# Designing a nanobody against a bacterial phasin

The target is a bacterial protein of the phasin family, and the sequence used here may be one domain of it.

Target sequence: MLQRNMEPVILHRNKIPNLPSSKEITMVVDLFSKALETPKTLPQPLVKANKLFVENMEKLLVLQMNSLKSYLDIGLNQMRAAAEITDLQSLQDFYKRQAEIAQTVQQKLMSDAKVMSEMATRFKTEMDGLTKATLEDVLPKAA

The binder is a nanobody of 112 residues, numbered sequentially along the chain rather than by an antibody scheme.

Starting design: EVQLVESGGGLVQAGGSLRLSCVASGITIKSHAIAWYRQPPGNERDWVATILLTLTFYADSVKGRFTVSRDNAKNTLYLQMNSLEPEDTATYYCWDNNNAIWGQGTLVTVSS

Computed backbone of the complex, before any changes:
Amino acid sequence: MLQRNMEPVILHRNKIPNLPSSKEITMVVDLFSKALETPKTLPQPLVKANKLFVENMEKLLVLQMNSLKSYLDIGLNQMRAAAEITDLQSLQDFYKRQAEIAQTVQQKLMSDAKVMSEMATRFKTEMDGLTKATLEDVLPKAA
Amino acid sequence: EVQLVESGGGLVQAGGSLRLSCVASGITIKSHAIAWYRQPPGNERDWVATILLTLTFYADSVKGRFTVSRDNAKNTLYLQMNSLEPEDTATYYCWDNNNAIWGQGTLVTVSS
């Protein structure tokens, strides 16, 4: 039996009976100003990981959108072909083509799966390499 | 009319090189997943290489020897085959995954 991991999100209890004091407002402004004053950018490994993730997602989305369009085009062409059925001969011709369409769809499914699998493997290898390099930089033994 | 036309096949001695071309017409392949497959005599078509945008993928049997590339201005896919072996003898096909179409094939024969 699968356990659902999703608990209801409890709305953060934001109790507003207390009006912020001028000191509390000053403290928040000071904290925000310090964050802005520090020239701290995100850590380089995080920046690189984010770039790799976005680049891989862009390529995956291109593949998925193009494949969706292709499957829809195949379906629409079959609907148009069905509309051209006018006699027994054209009905038989329509059904004979279904084996070819099935083979084409199967090839496309296999090709899509192959590309996605190779992209996933490449992404994992890239992330593992980045993680290894980061750990070597962050955890030096010669303190 | 949408079609893919392969060319560049021929007879080459083992250890030699050959460059195949796949010219697409009636479609633009810039963002397509386009692949090379090969069918050895009497066998099924085997995947060789794929290009999608800037990504290239290769079957283990051809890694380091074959390079796939695309010239978007010429709407052409290439396969540079180096260090050819007799086992590379096959009819090579171009597959456009986005349009689900094959080319007609070009024969490559590698003599020992």

The site lies on two helical stretches of the target, Glu58 to Asp73 and Thr104 to Arg122, where nonpolar side chains sit among charged and polar ones. At the start, the binder's CDR2 lies against target Lys59, Val62, Glu118, Met119 and Arg122. CDR1 touches Asn66, while CDR3 reaches Asn66, Ser70 and residues from Gln107 to Asp112. Binder framework residues Tyr37, Trp47 and Trp102 also take part.

All structures and outcomes here come from prediction, and none is measured. Each round edits the baseline, meaning the best design so far, and is compared with it.

## Round 1: T56P/F57L/N97Q

T56P/F57L/N97Q ranks far worse than the starting design. In the baseline, binder Thr56 makes a backbone hydrogen bond to target Arg122, Phe57 rests against Glu118 and Met119, and Asn97 hydrogen-bonds to Lys108, Ser111 and Asp112. Proline may constrain CDR2, but the variant has no reliable pose, and the three effects cannot be separated.

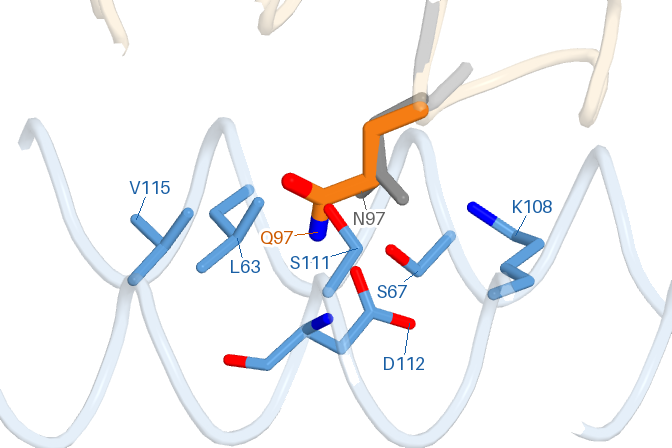
N97Q, laid onto the baseline pose near target Lys108, Ser111 and Asp112, with the old side chain gray, the new one orange and target residues blue. Dashes in these pictures mark polar contacts in a single prediction; the discussion ignores those that don't recur across predictions.

## Round 2: L55V/F57V/N98G

L55V/F57V/N98G is computed to be strongly unfavorable. Binder Leu55 lies against target Lys59, Met119 and Arg122, next to the Phe57 contact, and two short valines may not span that surface. Glycine also removes the CDR3 side chain that meets target Asn66. The variant's placement is too uncertain to test either explanation.

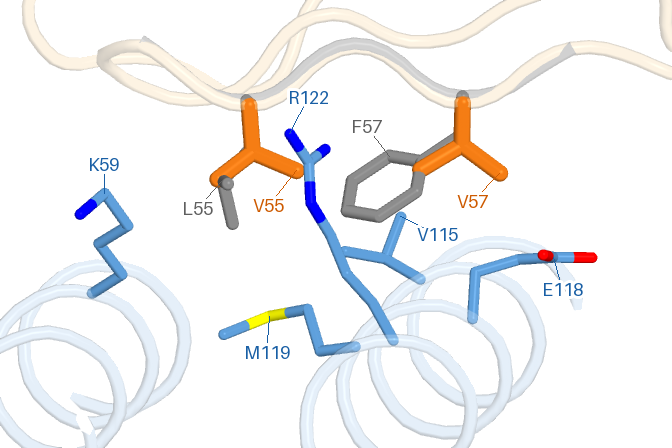
F57V and L55V, laid onto the baseline pose near target Lys59, Glu118, Met119 and Arg122.

## Round 3: S31T/L55R/T56S

S31T/L55R/T56S is predicted to bind much more weakly. Binder Ser31 and Thr56 use their backbones to bond to target Asn66 and Arg122, which conservative swaps could in principle preserve. Arg55, however, brings positive charge to a position between target Lys59 and Arg122. Repulsion is plausible, though no dependable pose confirms it.

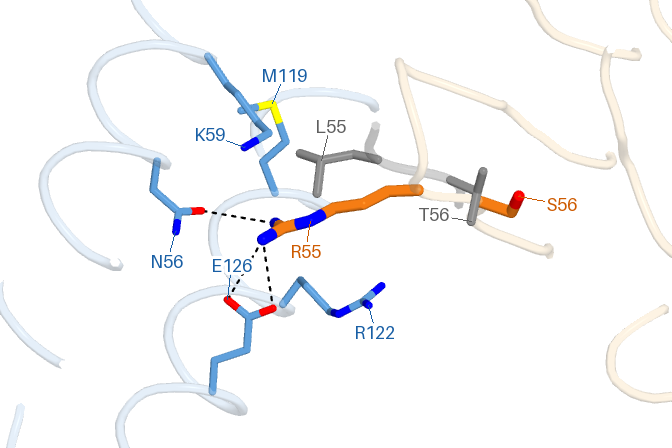
L55R and T56S beside target Lys59, Met119 and Arg122.

## Round 4: F57L/N98G

F57L/N98G ranks better and becomes the baseline. In CDR2, Leu57 meets target Val115 and Glu118, where phenylalanine met Glu118 and Met119. In CDR3, Gly98 only grazes target Asn66 and Ser70, giving up the asparagine's packing and its backbone bond to Ser70. Meanwhile, binder Ser31 gains a hydrogen bond to Asn66, and His32 settles against the same residue.

The smaller side chains may let the loops sit more comfortably. Each edit has already appeared in a losing combination, so a poor group result does not condemn every member.

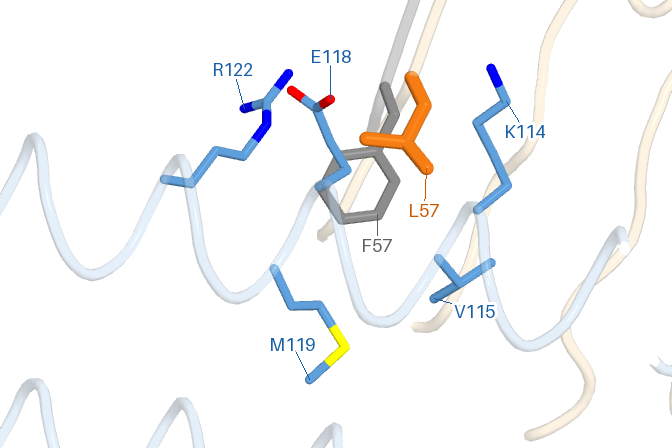
F57L beside target Val115, Glu118 and Met119.

## Round 5: T56P/N97Q/A100V

T56P/N97Q/A100V is predicted to be severely damaging. In the baseline, binder Thr56 bonds to target Arg122, Asn97 bonds to Lys108 and Asp112, and Ala100 touches Lys108. The variant cannot be placed with confidence. It shares T56P/N97Q with round 1, which casts suspicion on that pair without singling out either edit.

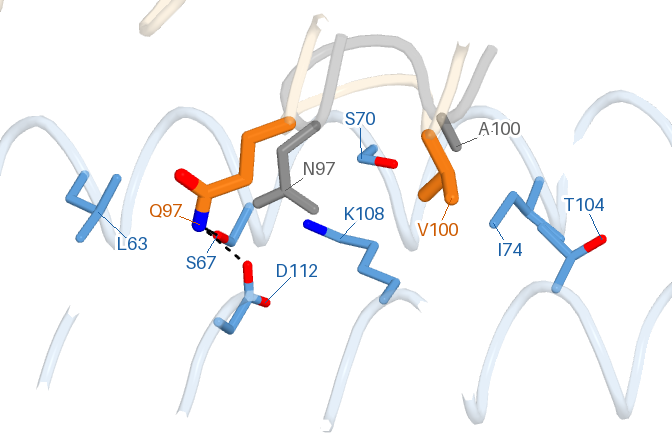
N97Q and A100V near target Thr104, Lys108 and Asp112.

## Round 6: H32S/N97Q

H32S/N97Q ranks far below the baseline. Binder Gln97 keeps the bonds to target Lys108 and Asp112 and adds contact with Ser111. In CDR1, the small Ser32 hardly reaches target Asn66, and Ser31 loses its recently gained hydrogen bond there. A looser hold on Asn66 may contribute, but these modest changes do not fully explain so large a drop.

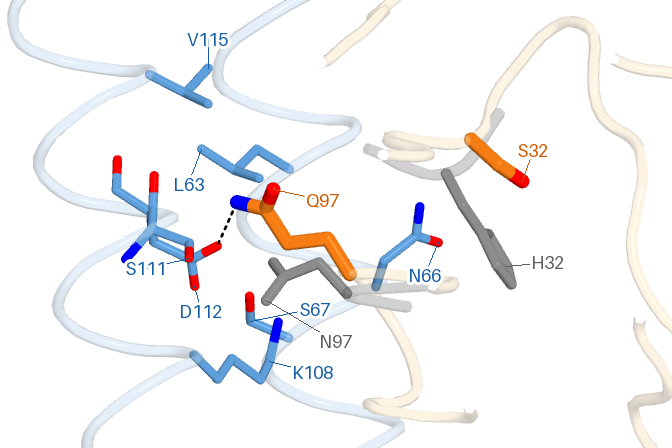
N97Q and H32S near target Asn66, Lys108, Ser111 and Asp112.

## Round 7: L52I/T54D/N97Y

L52I/T54D/N97Y is computed to be favorable, and all three edits join the baseline. Binder Ile52 contacts target Lys59, Val62 and Met119, where leucine met Leu63. Asp54 forms a salt bridge with Lys59, which threonine only brushed. Tyr97 gives up the hydrogen bond to Asp112, keeps the backbone bond to Lys108, and lays its ring against Leu63, Ser111 and Val115.

Elsewhere, binder Ala33 gains a backbone bond to target Asn66, Thr50 meets Val115, and Leu53 meets Glu58. The round 4 gains at binder Ser31 and His32 disappear, as does Tyr37's bond to target Gln107. Fuller coverage of nonpolar surface and a matched charge plausibly outweigh these losses, though the credit belongs to the set.

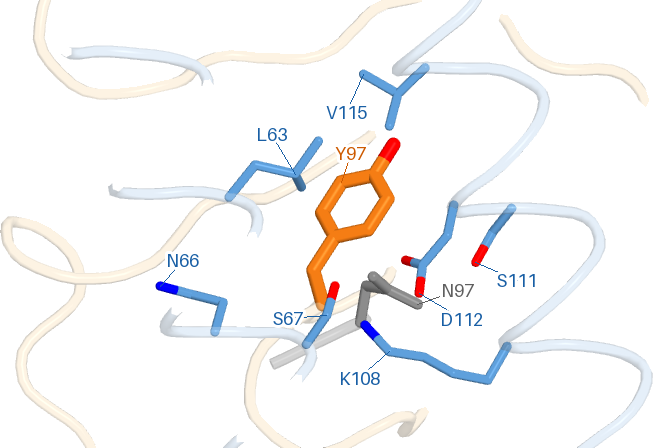
N97Y among target Leu63, Lys108, Ser111 and Val115.

## Round 8: A33G/I52R/L53I

With A33G/I52R/L53I, predicted binding is far weaker, and no pose is trustworthy. Arginine puts a charge where binder Ile52 meets target Val62 and Met119, close to the positive Lys59. Ile53 reshapes the side chain lying along target Glu58, Lys59 and Val62, and Gly33 may loosen the backbone that bonds to Asn66. Any of these could contribute.

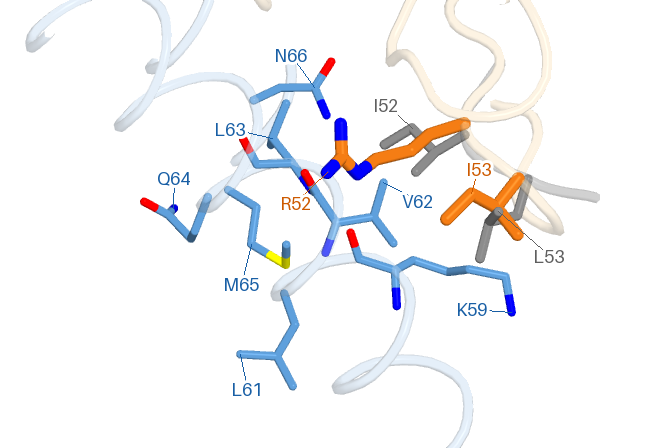
I52R and L53I, laid onto the baseline pose near target Lys59, Val62 and Leu63.

## Round 9: L53F/D54N/Y97R

L53F/D54N/Y97R ranks much worse. Binder position 53 grows bulkier, and Asn54 lacks the charge that pairs with target Lys59. Arg97 replaces the ring covering target Leu63 and Val115 with a positive group near Lys108. These look like poor matches, but that is an inference from the baseline, since the variant's pose is unresolved.

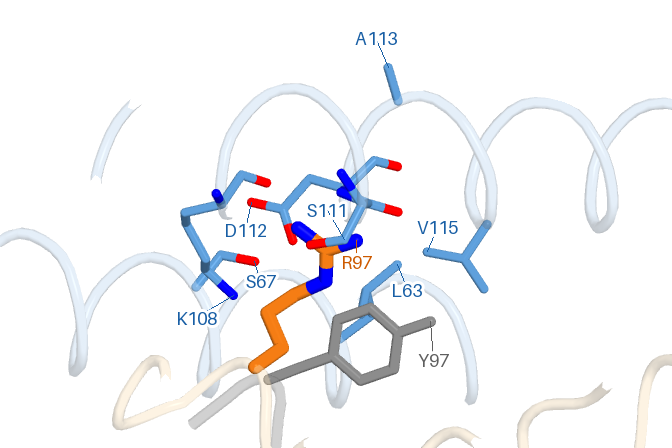
Y97R, laid onto the baseline pose near target Leu63, Lys108, Asp112 and Val115.

## Round 10: I52D/L55Q/Y97R

I52D/L55Q/Y97R is computed to be highly unfavorable and yields no reliable placement. Three binder side chains that cover target Val62, Met119, Leu63 and Val115 turn polar or charged together. Asp52 could in principle pair with target Lys59, and Arg97 with Asp112, but any such gain probably fails to offset the cost of burying polar groups.

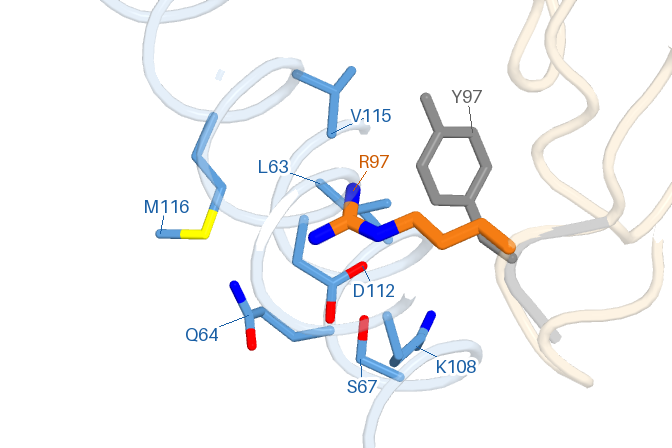
Y97R, laid onto the baseline pose near target Leu63, Asp112 and Val115.

## Round 11: L53M/L57N/Y97H

The prediction for L53M/L57N/Y97H is heavily damaging. Met53 stays nonpolar but is more flexible than leucine. Asn57 puts an amide where the binder's leucine now rests against target Met119 and Arg122, and His97 offers Leu63 and Val115 a smaller, more polar ring. Lost nonpolar contact is a reasonable guess, as the pose is uncertain.

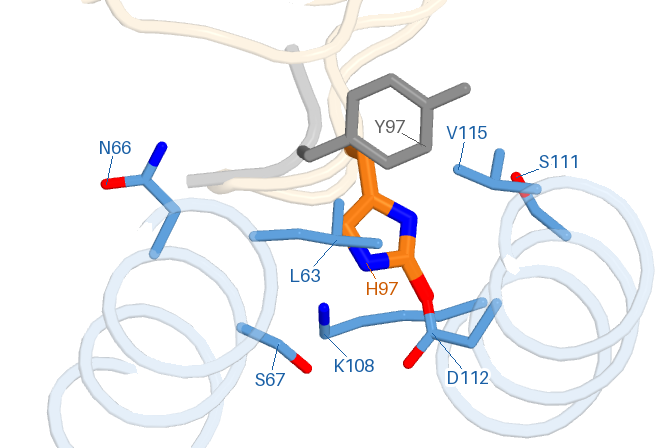
Y97H near target Leu63, Ser111 and Val115.

## Round 12: D54T/T56I/G98Q

D54T/T56I/G98Q falls far behind the baseline in rank. Binder Thr54 cannot form the salt bridge to target Lys59, and Ile56 alters the residue whose backbone bonds to Arg122. Gly98 now makes a backbone bond to target Asn66, and a glutamine side chain might disturb that close approach. No credible pose distinguishes these possibilities.

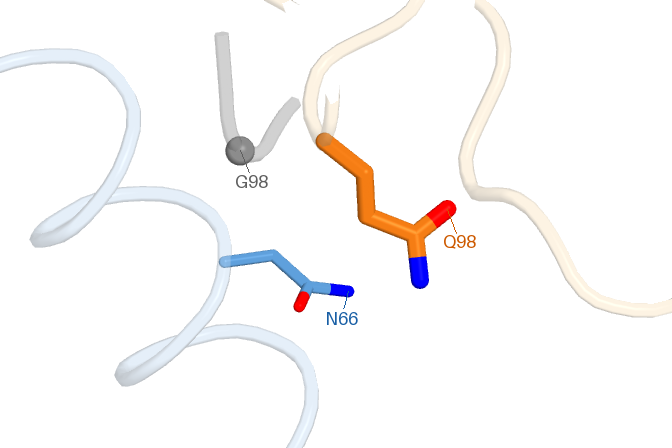
G98Q beside target Asn66.

## Round 13: L53I/L55R/G98N

L53I/L55R/G98N is expected to bind far more weakly, and its placement is unsettled. As in round 3, arginine replaces the binder leucine against target Lys59 and Met119. Ile53 adds branching near the backbone beside target Val62, while Asn98 restores the starting side chain by Asn66. Charge mismatch at position 55 would fit both rounds, but it is never tested alone.

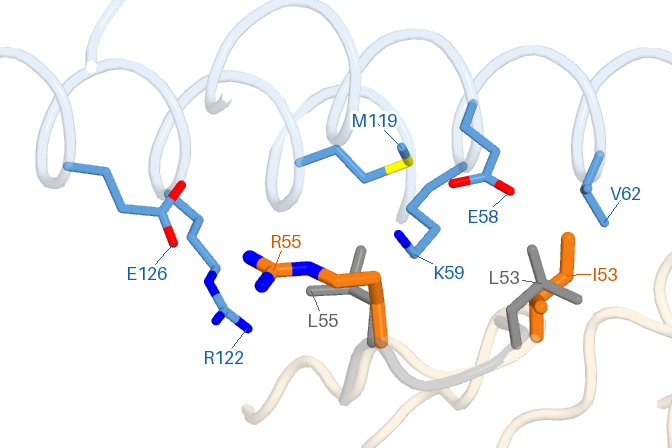
L55R and L53I, laid onto the baseline pose near target Lys59, Val62, Met119 and Arg122.

## Round 14: S31D/I52V/T56I

S31D/I52V/T56I ranks worse, by a moderate margin. Binder Asp31 loses the backbone bond to target Asn66 and only skims that residue and Val62. The shorter Val52 keeps Lys59 and Val62 but no longer reaches Met119, and Ile56 makes no consistent target contact.

Binder Leu57 picks up target Glu118, but Trp95 loses Gln107 and Tyr97 loses its backbone bond to Lys108. The interface appears to loosen across all three loops.

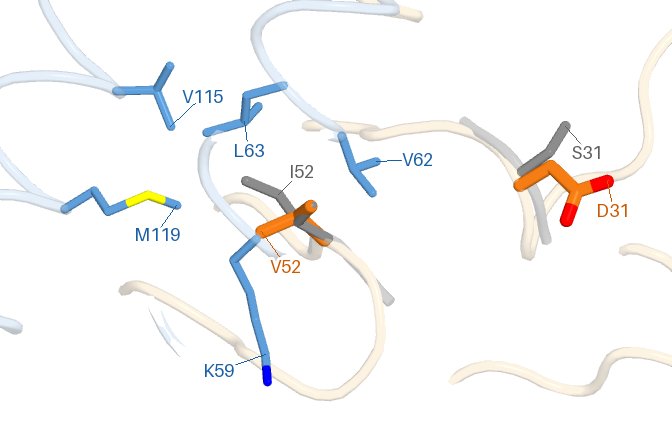
I52V and S31D near target Lys59, Val62 and Met119.

## Round 15: D54N/G98T

D54N/G98T is predicted to be very damaging, with no dependable pose. Asparagine keeps the shape of binder Asp54 but removes the charge facing target Lys59. Threonine restricts the backbone at binder position 98, which bonds to target Asn66. Losing either the salt bridge or glycine's freedom could account for the result.

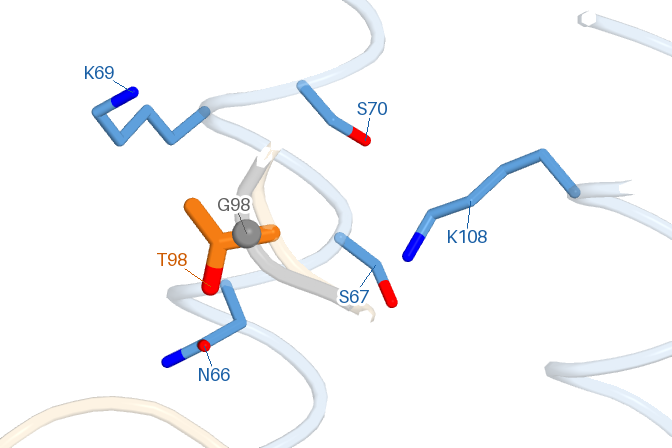
G98T, laid onto the baseline pose near target Asn66, Lys69 and Ser70.

## Round 16: L53W/L55V/W95H

L53W/L55V/W95H is computed to be sharply unfavorable. Binder Trp53 may be too bulky beside target Val62, and Val55 too short for Lys59 and Met119. His95 shrinks the ring that lies along target Gln107, Lys108 and Ser111 and hydrogen-bonds to the serine. Without a reliable pose, these remain conjectures.

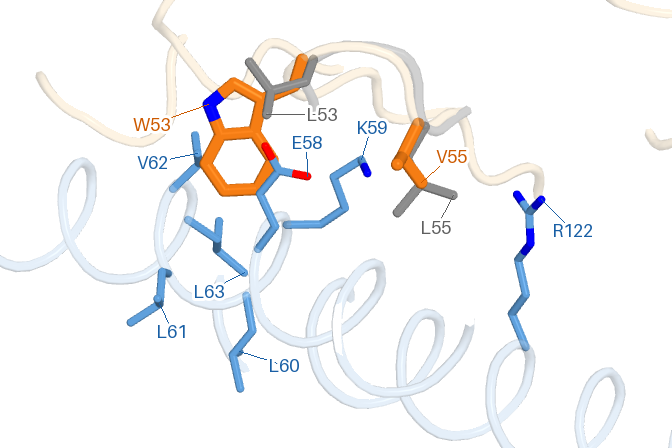
L53W and L55V, laid onto the baseline pose near target Glu58, Lys59, Val62 and Arg122.

## Round 17: L53F/Y97D

L53F/Y97D ranks far worse. Binder Phe53 keeps target Lys59 and Val62 but loses Glu58. Asp97 retains the backbone bond to Lys108, adds a salt bridge to it and hydrogen-bonds to Ser111. However, it leaves Leu63 and Val115 and sits close to the like-charged target Asp112.

Binder Ser31 and Tyr37 regain hydrogen bonds, and Leu57 meets target Glu118, while the Ala33 bond to Asn66, the Thr50 contact with Val115 and the Ile52 contact with Lys59 disappear. The new polar bonds apparently do not make up for lost packing and charge repulsion.

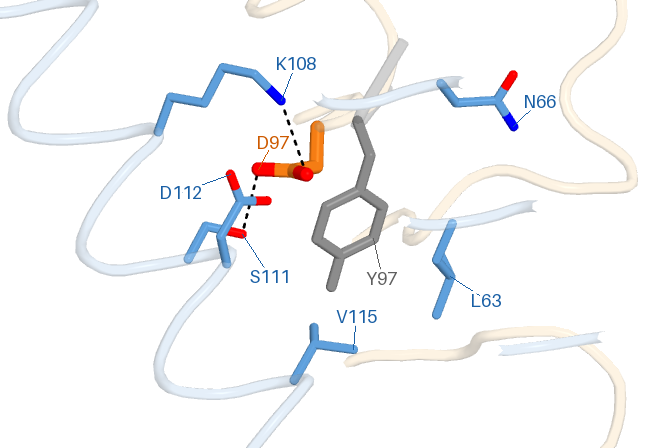
Y97D among target Leu63, Lys108, Ser111, Asp112 and Val115.

## Round 18: A33G/D54T/L55F

A33G/D54T/L55F is modelled as binding much more weakly. Binder Gly33 may destabilize the backbone bond to target Asn66, Thr54 forfeits the charge pairing with Lys59, and Phe55 brings a larger ring against Lys59 and Met119. The variant has no clear pose, so the cause stays open.

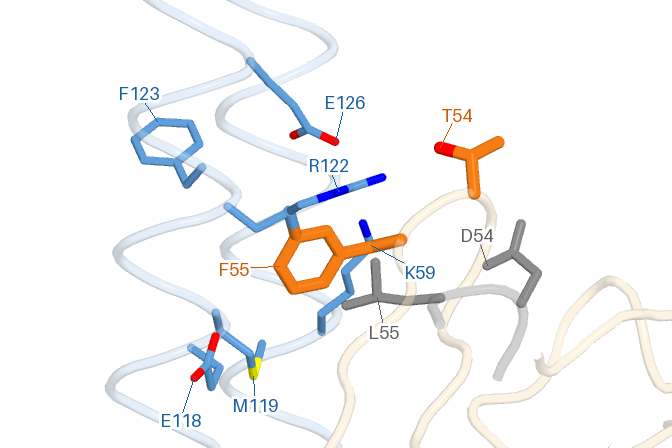
L55F and D54T near target Lys59, Met119 and Arg122.

## The resulting design

The best design is the round 7 baseline, which carries L52I/T54D/F57L/N97Y/N98G. It ranks far better than the start, and its interface is predicted with moderate confidence.

Final design: EVQLVESGGGLVQAGGSLRLSCVASGITIKSHAIAWYRQPPGNERDWVATIILDLTLYADSVKGRFTVSRDNAKNTLYLQMNSLEPEDTATYYCWDYGNAIWGQGTLVTVSS

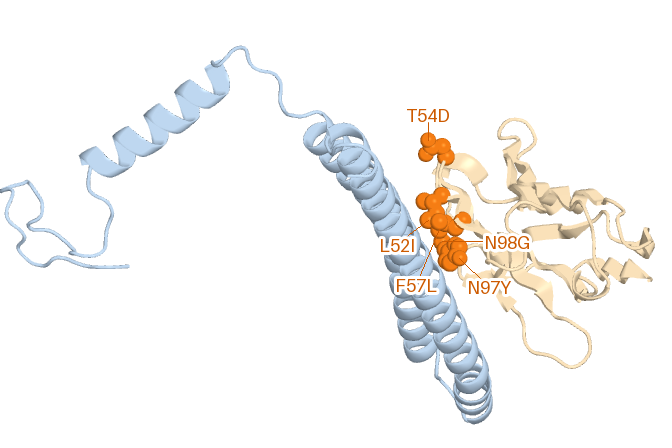
The whole final complex, with the target pale blue, the binder pale orange and side chains that differ from the start as orange spheres.

## What this target wants

The predictions favor a CDR2 with medium-sized aliphatic side chains at binder positions 52, 53, 55 and 57, covering target Val62, Met119 and the long side chains of Glu58, Lys59 and Arg122. They favor aspartate at 54 to pair with target Lys59, and threonine at 56, whose backbone bonds to Arg122.

In CDR3, they favor large aromatics: Trp95 along target Gln107, Lys108 and Ser111, and Tyr97 over Leu63 and Val115. Target Asn66 is held through the backbones of small binder residues, Ser31, Ala33 and Gly98. Binder Trp47, Thr50, Asn99 and Trp102 complete the interface at target Lys114 and Glu118, Val115, Lys69 and Gln107, respectively.

The predictions argue against charged or polar replacements for the CDR2 aliphatic residues, aromatic bulk at 53 or 55, proline at 56, neutralizing Asp54, exchanging Tyr97 for a charged or smaller polar residue, and restoring a side chain at 98. Every round changes several residues at once, so these are patterns across combinations rather than isolated effects.